The target was a rubredoxin-like domain-containing protein from Bacteroidota.

Target sequence: MVTPHYTEEYYCTKCKESKNRFDVDKTWICPVCGSYVHIRIITEDKDQACIRILPKDLKPDDYILMNRNDQYRQIFAVKELDDKIQLNVEKYGSWRIPKNMYVLKLIGGWYIKKAGGKL

Starting minibinder sequence: DEDARLSEEQINERVDIIVEQAAARGIDVDPDQLYEMFLNIQIPSEYQLAVDDYIENQAEHSGKDPAEVKRILRQIFAKNSEKDLRLYREAAQ

Modelled complex:
Amino acid sequence: MVTPHYTEEYYCTKCKESKNRFDVDKTWICPVCGSYVHIRIITEDKDQACIRILPKDLKPDDYILMNRNDQYRQIFAVKELDDKIQLNVEKYGSWRIPKNMYVLKLIGGWYIKKAGGKL
Amino acid sequence: DEDARLSEEQINERVDIIVEQAAARGIDVDPDQLYEMFLNIQIPSEYQLAVDDYIENQAEHSGKDPAEVKRILRQIFAKNSEKDLRLYREAAQ
Repeated sequence: MVTPHYTEEYYCTKCKESKNRFDVDKTWICPVCGSYVHIRIITEDKDQACIRILPKDLKPDDYILMNRNDQYRQIFAVKELDDKIQLNVEKYGSWRIPKNMYVLKLIGGWYIKKAGGKL
Repeated sequence: DEDARLSEEQINERVDIIVEQAAARGIDVDPDQLYEMFLNIQIPSEYQLAVDDYIENQAEHSGKDPAEVKRILRQIFAKNSEKDLRLYREAAQ
């Protein structure tokens, strides 16, 4: 059985350039300008923009993507433990992860438009 | 330890094998969280701690006896750790 693979595209909106995973996957910031790399996650019924962010930088009411076939989940709390970060996650419970484990944070859909509109 | 990063193809292959082995033991693990675990490992020494955390989270949210789920998943990762660590060491500069 093959686990479904989704497509990720990496883009720096400030430099207006696609990025290669290998160039960005240590810190998930653009090596040229230092902004978060926008990650386009494409599934059969989703086209979403995310960033990868350290758990300490998440805030209550942020939305994360734990499974690409699921809806985003709201963070209710972020709690620093001695060696981990605990996230209290909508309809999941407590998720205790290393402080250096990046998490996909949903930042929006890919199509907000009016004249001059953007994500 | 040197920076070591697996390719997407390597990560997907390891995820598929481990998920299949867990399913054969009646354990449904989250393949996306496993993918993210492999993606976040940047040096080989991080592997075992990352696996331990993944197992704890999967067991806690399995809806089954967490001690039994941990025991089974530890057996599965023990079978896979030599291969996984070899891949990270080969990827290291």

All structures and effects described here are computed predictions, and none was checked by experiment.

## Mutant 1: E8D

Predicted affinity rose with E8D, in the binder's first helix. Glu8 had only grazed target Arg21, whereas Asp8 formed a salt bridge with it. The shorter side chain probably placed the same negative charge more favorably. Although binder Arg5 lost its packing against target Asp25, this mutant replaced the starting design as the reference.

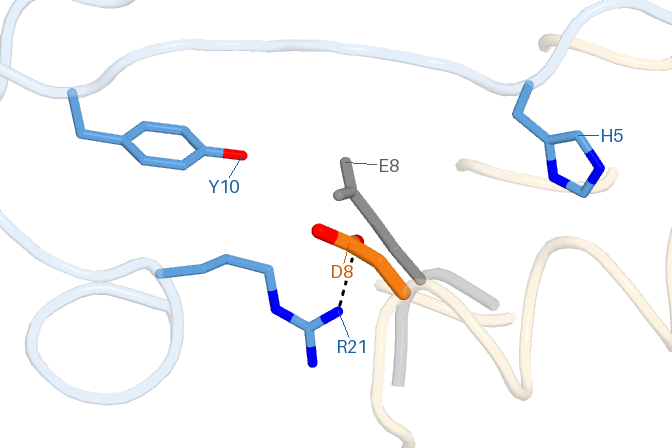
E8D, with the old side chain in gray, the new one in orange and target His5, Tyr10 and Arg21 in blue. These views use one predicted model apiece and draw its polar contacts as dashes; the description keeps to bonds found in a majority of the models.

## Mutant 2: Q42I

The loop edit Q42I was predicted to weaken binding. Gln42 had rested against target Lys26 and hydrogen-bonded to its backbone, while Ile42 merely brushed target Asp25. A branched hydrocarbon may be a poor match for this charged target loop. The edit was dropped.

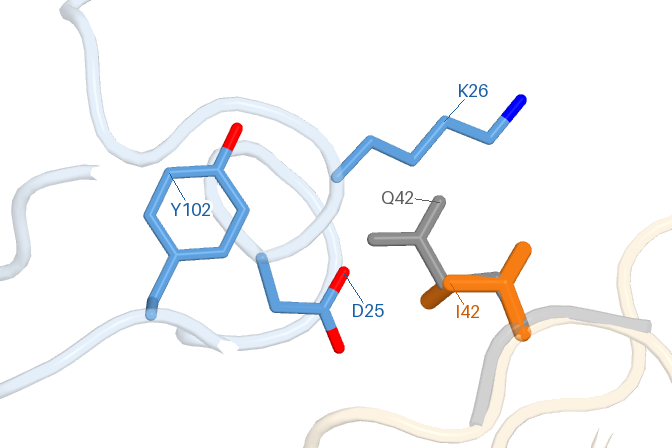
Q42I beside target Asp25, Lys26 and Tyr102.

## Mutant 3: P31L

With P31L, in the second helix, predicted affinity fell. Pro31 had lain against target Thr3, but Leu31 found no lasting partner. The compact ring apparently fitted a spot that the longer leucine could not use, and proline stayed.

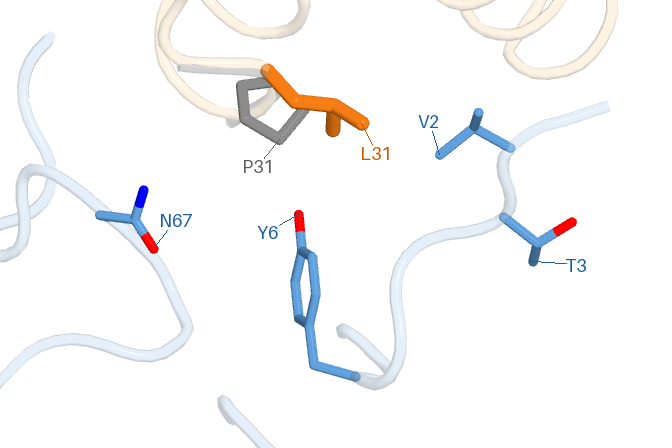
P31L with target Val2, Thr3, Tyr6 and Asn67.

## Mutant 4: D32N

D32N, also in the second helix, was expected to hurt binding. Asp32 had formed a salt bridge with target Arg68 and hydrogen bonds to that residue's backbone and to target Tyr6. Asn32 instead hydrogen-bonded to the target's Arg68 side chain and Met66 backbone, giving up Tyr6 and the salt bridge. Since aspartate and asparagine are nearly the same size, the lost charge was the likely cause. The reference kept Asp32.

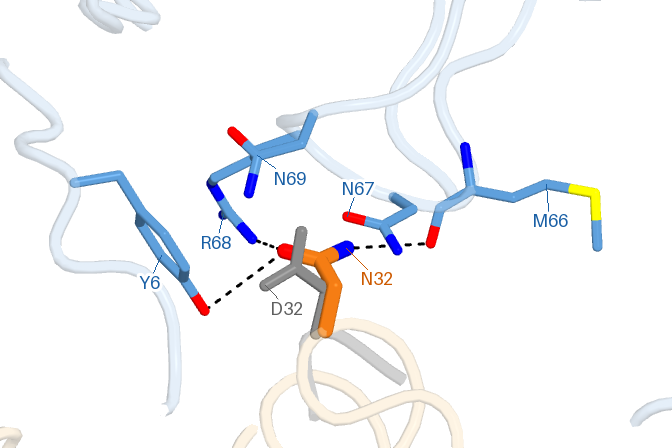
D32N among target Tyr6, Met66, Asn67 and Arg68.

## Mutant 5: N57Q

Predicted affinity decreased sharply with N57Q, in the third helix. Both amides touched target Trp95, but Gln57 exchanged a hydrogen bond to the target's Arg96 backbone for one to its Tyr92. The extra methylene probably carried the amide out of register with the strand backbone. Asn57 was retained.

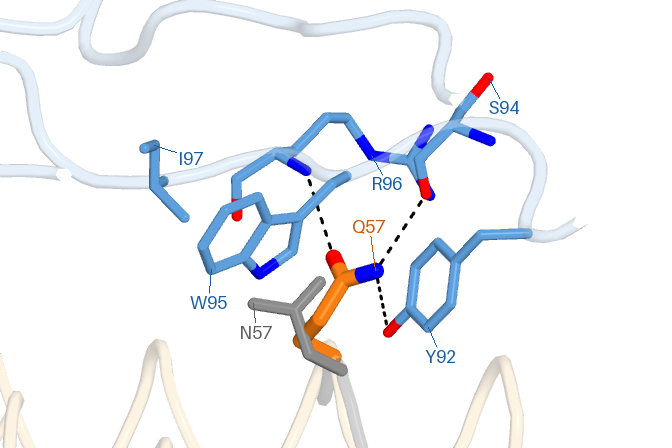
N57Q near target Tyr92, Trp95 and Arg96.

## Mutant 6: L6N

L6N, in the binder's N-terminal loop, was predicted to impair binding greatly. Asn6 preserved leucine's backbone hydrogen bond to target Arg21 and added one through its side chain, while binder Asp3 lost its salt bridge to target Lys26. The loop may have shifted, though these changes hardly explain so large an effect. The edit was discarded.

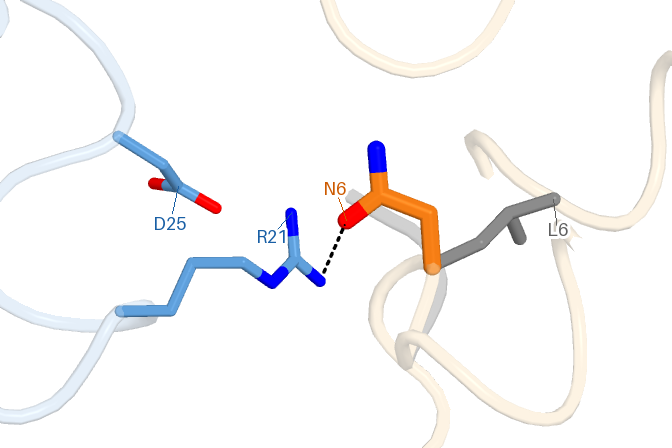
L6N alongside target Arg21 and Asp25.

## Mutant 7: L6F

Predicted affinity fell steeply with L6F. The backbone hydrogen bond to target Arg21 survived and the aromatic ring gained nothing, while binder His61 lost a hydrogen bond to the backbone of target Ser94. The local contacts left the result unexplained, although leucine might help shape the loop in a way neither replacement could. Leu6 remained.

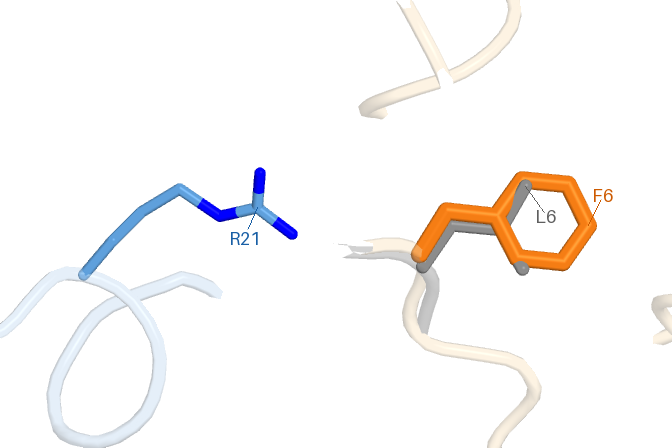
L6F next to target Arg21.

## Mutant 8: Q42P

Q42P was expected to hurt binding severely. Pro42 made no stable contact with the target, losing glutamine's packing and hydrogen bond at target Lys26. Proline has no polar side chain and also restricts the backbone, which may be why it fared worse than isoleucine. The reference was unchanged.

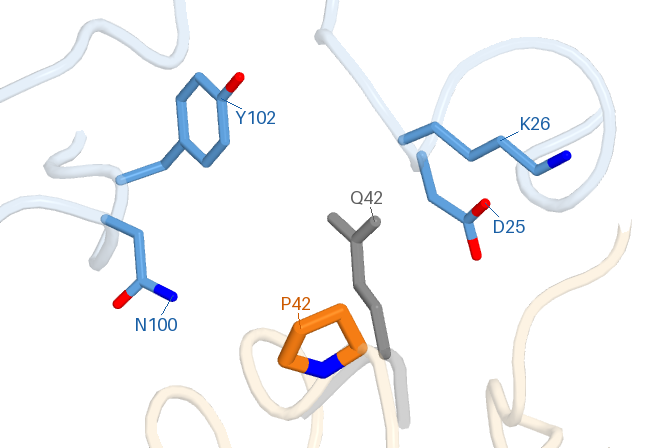
Q42P with target Asp25, Lys26, Asn100 and Tyr102.

## Mutant 9: D53L

D53L, in the third helix, was predicted to strengthen binding greatly. Asp53 had touched target Lys84 and Pro98, forming a salt bridge with the lysine. Leu53 gave up that bridge but kept both neighbors and also reached target Arg96 and Ile97. Elsewhere, binder Leu49 met target Asp83, and binder Gln42 gained a hydrogen bond to the backbone of target Asp25.

Lysine and arginine have long hydrocarbon stems, so together with isoleucine and proline they can present a largely nonpolar surface. Covering it was probably worth more than the charge pair. This mutant, carrying E8D and D53L, became the reference.

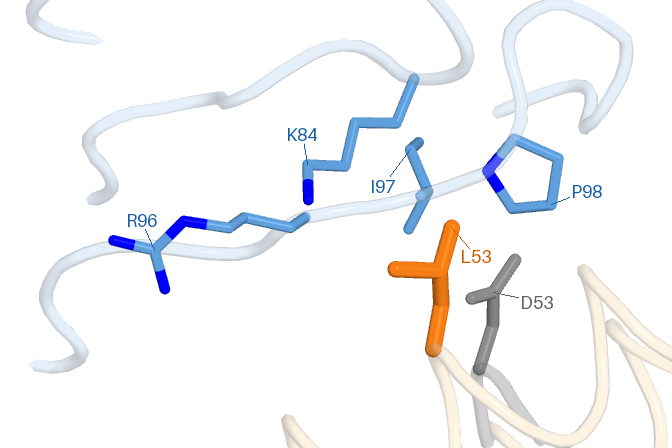
D53L among target Lys84, Arg96, Ile97 and Pro98.

## Mutant 10: Q33L

Predicted affinity held about steady with Q33L, in the second helix. Leu33 kept glutamine's contact with target Trp95 and added target Met66. The extra nonpolar contact was perhaps too exposed to matter, and the edit was not adopted.

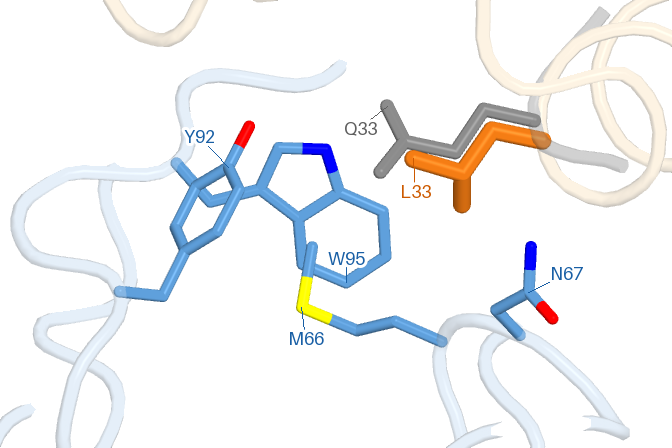
Q33L near target Met66, Asn67, Tyr92 and Trp95.

## Mutant 11: D16A

D16A, in the first helix, was expected neither to help nor to hurt. Asp16 had only skimmed target Met1, and Ala16 had no consistent partner, so there was apparently little to lose. The reference kept Asp16.

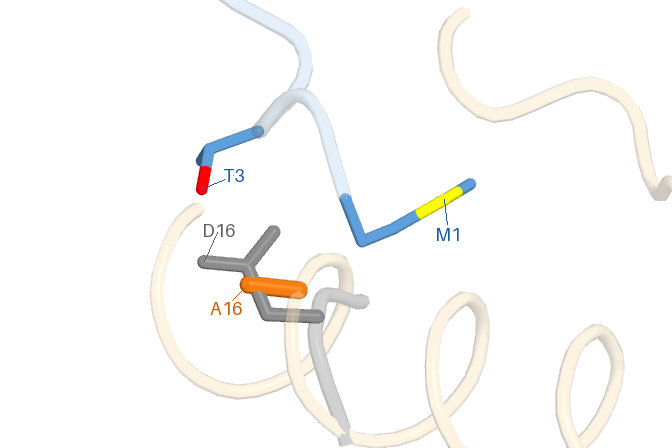
D16A beside target Met1 and Thr3.

## Mutant 12: N40W

N40W, in the second helix, was predicted to impair binding. Asn40 had contacted target Met101 and Tyr102, hydrogen-bonding to the latter's backbone. Trp40 lay against target Pro98, Asn100 and Met101 and bonded to the Asn100 backbone instead. Hydrogen bonds from binder Gln42 to target Lys26 and from binder Glu46 to target Asn100 disappeared, suggesting that the bulky ring displaced its neighbors. The edit was rejected.

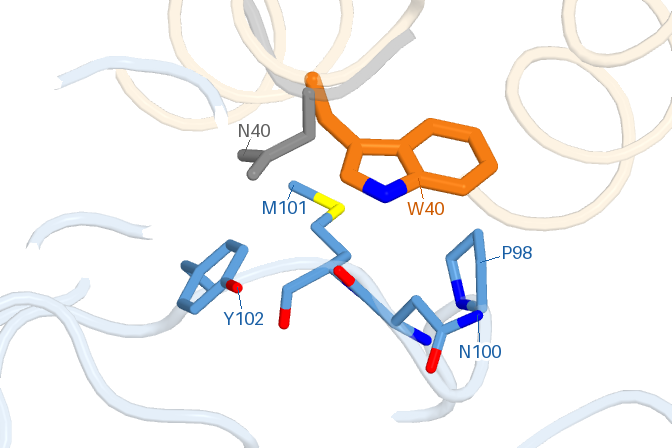
N40W with target Pro98, Asn100, Met101 and Tyr102.

## Mutant 13: Q42R

Q42R left predicted affinity essentially unchanged. Arg42 made only glancing contact with target Lys26 and lost glutamine's hydrogen bonds to the target backbone at Asp25 and Lys26. Those bonds therefore seemed dispensable. What isoleucine and proline lacked may instead have been a long, flexible, polar side chain. Gln42 stayed.

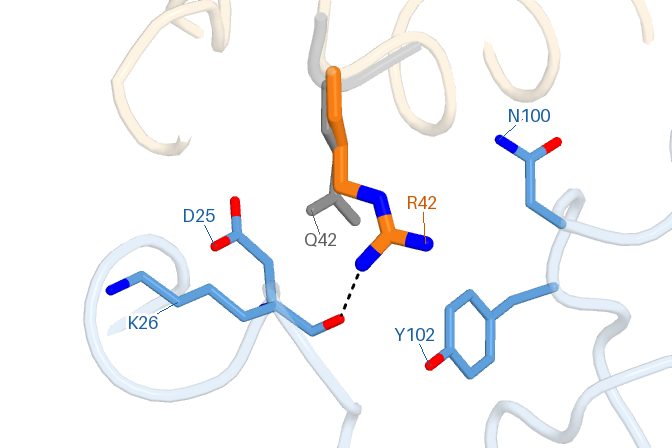
Q42R alongside target Asp25, Lys26, Asn100 and Tyr102.

## Mutant 14: D3Y

D3Y, in the N-terminal loop, was predicted to make little difference to binding. Tyr3 still leaned on target Lys26 but replaced the salt bridge there with a hydrogen bond to target Asp25. One polar interaction plausibly offset the other, and the edit was not carried forward.

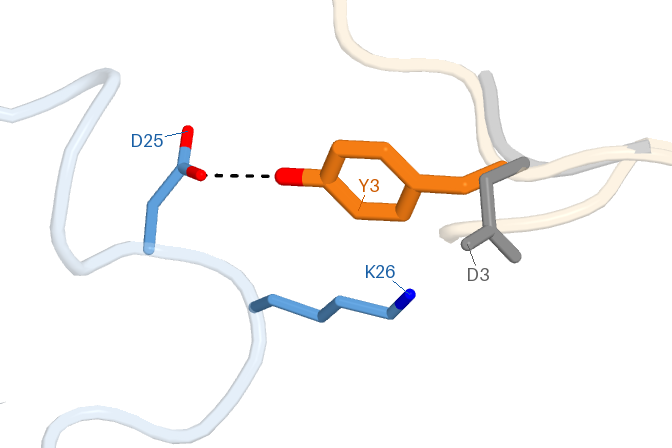
D3Y next to target Asp25 and Lys26.

## Mutant 15: N40S

With N40S, predicted affinity stayed about level. Ser40 still touched target Met101 but lost the packing and hydrogen bond at target Tyr102, while binder Asp32 and Tyr35 picked up contact with target Tyr6. Tolerance of a small residue supported the idea that tryptophan's problem was bulk. Asn40 was retained.

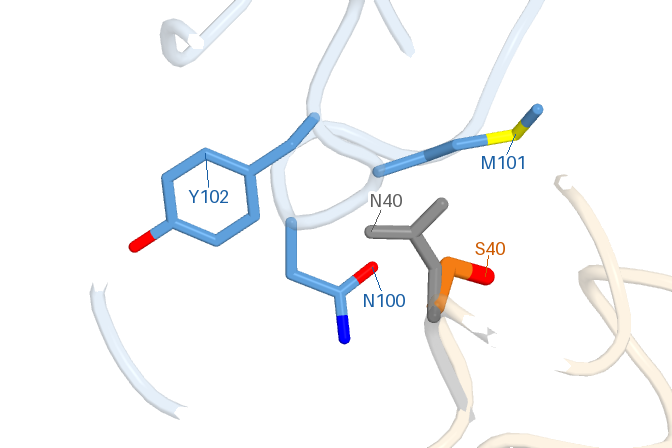
N40S near target Asn100, Met101 and Tyr102.

## Mutant 16: E46A

E46A, in the third helix, had no clear effect on predicted affinity. Ala46 lost glutamate's hydrogen bond to target Asn100 and made no lasting contact in its place. That bond probably contributed little, as is common where water competes for the same groups. The reference stood.

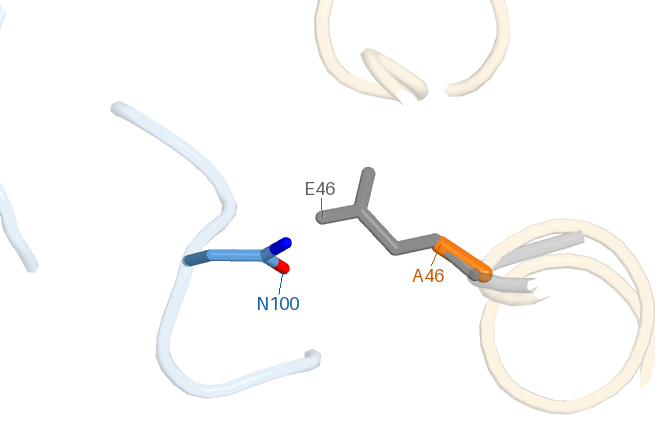
E46A beside target Asn100.

## Mutant 17: R5A

Predicted affinity decreased with R5A, in the N-terminal loop. Arg5 had stretched along target Phe22, Asp25 and Lys26, with a hydrogen bond to the Phe22 backbone and a salt bridge to Asp25. Ala5 kept only the packing against Phe22. Binder Asp3 and Gln42 also lost their polar links to this region, so arginine probably organized a small network. The edit was dropped.

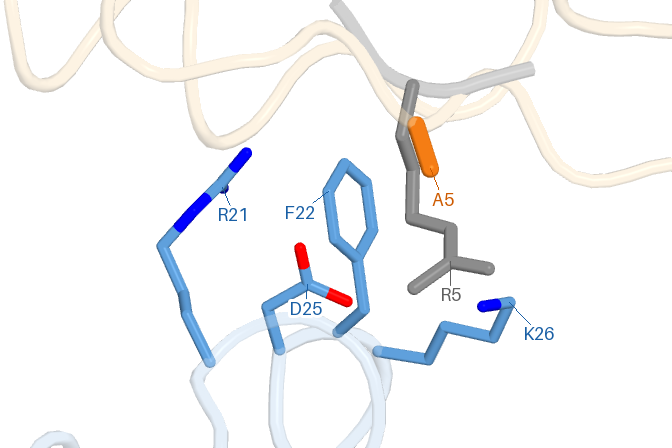
R5A with target Arg21, Phe22, Asp25 and Lys26.

## The resulting design

The best design combined E8D and D53L, and its predicted affinity was far above that of the start.

Final sequence: DEDARLSDEQINERVDIIVEQAAARGIDVDPDQLYEMFLNIQIPSEYQLAVDLYIENQAEHSGKDPAEVKRILRQIFAKNSEKDLRLYREAAQ

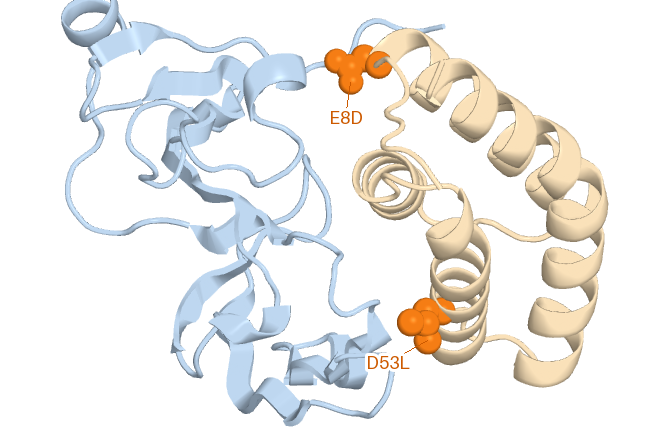
The whole final complex, with the target in pale blue, the binder in pale orange and the E8D and D53L side chains as orange spheres.

Above all, the predictions favored a hydrophobic leucine at binder position 53, facing target Lys84, Arg96, Ile97 and Pro98. Elsewhere they favored complementary charges: binder Asp8 opposite target Arg21, binder Asp32 opposite target Arg68, and binder Arg5 opposite target Asp25. They also preferred the short amide of binder Asn57 against the target's Arg96 backbone, along with the binder's Pro31 and, for less clear reasons, Leu6.

In the binder, the changes to avoid were lengthening Asn57, neutralizing Asp32, trimming Arg5, putting a bulky ring at position 40, and placing isoleucine or proline at position 42, where long polar side chains fared better. Positions 3, 16, 33 and 46 each tolerated the one substitution tried, with no predicted gain.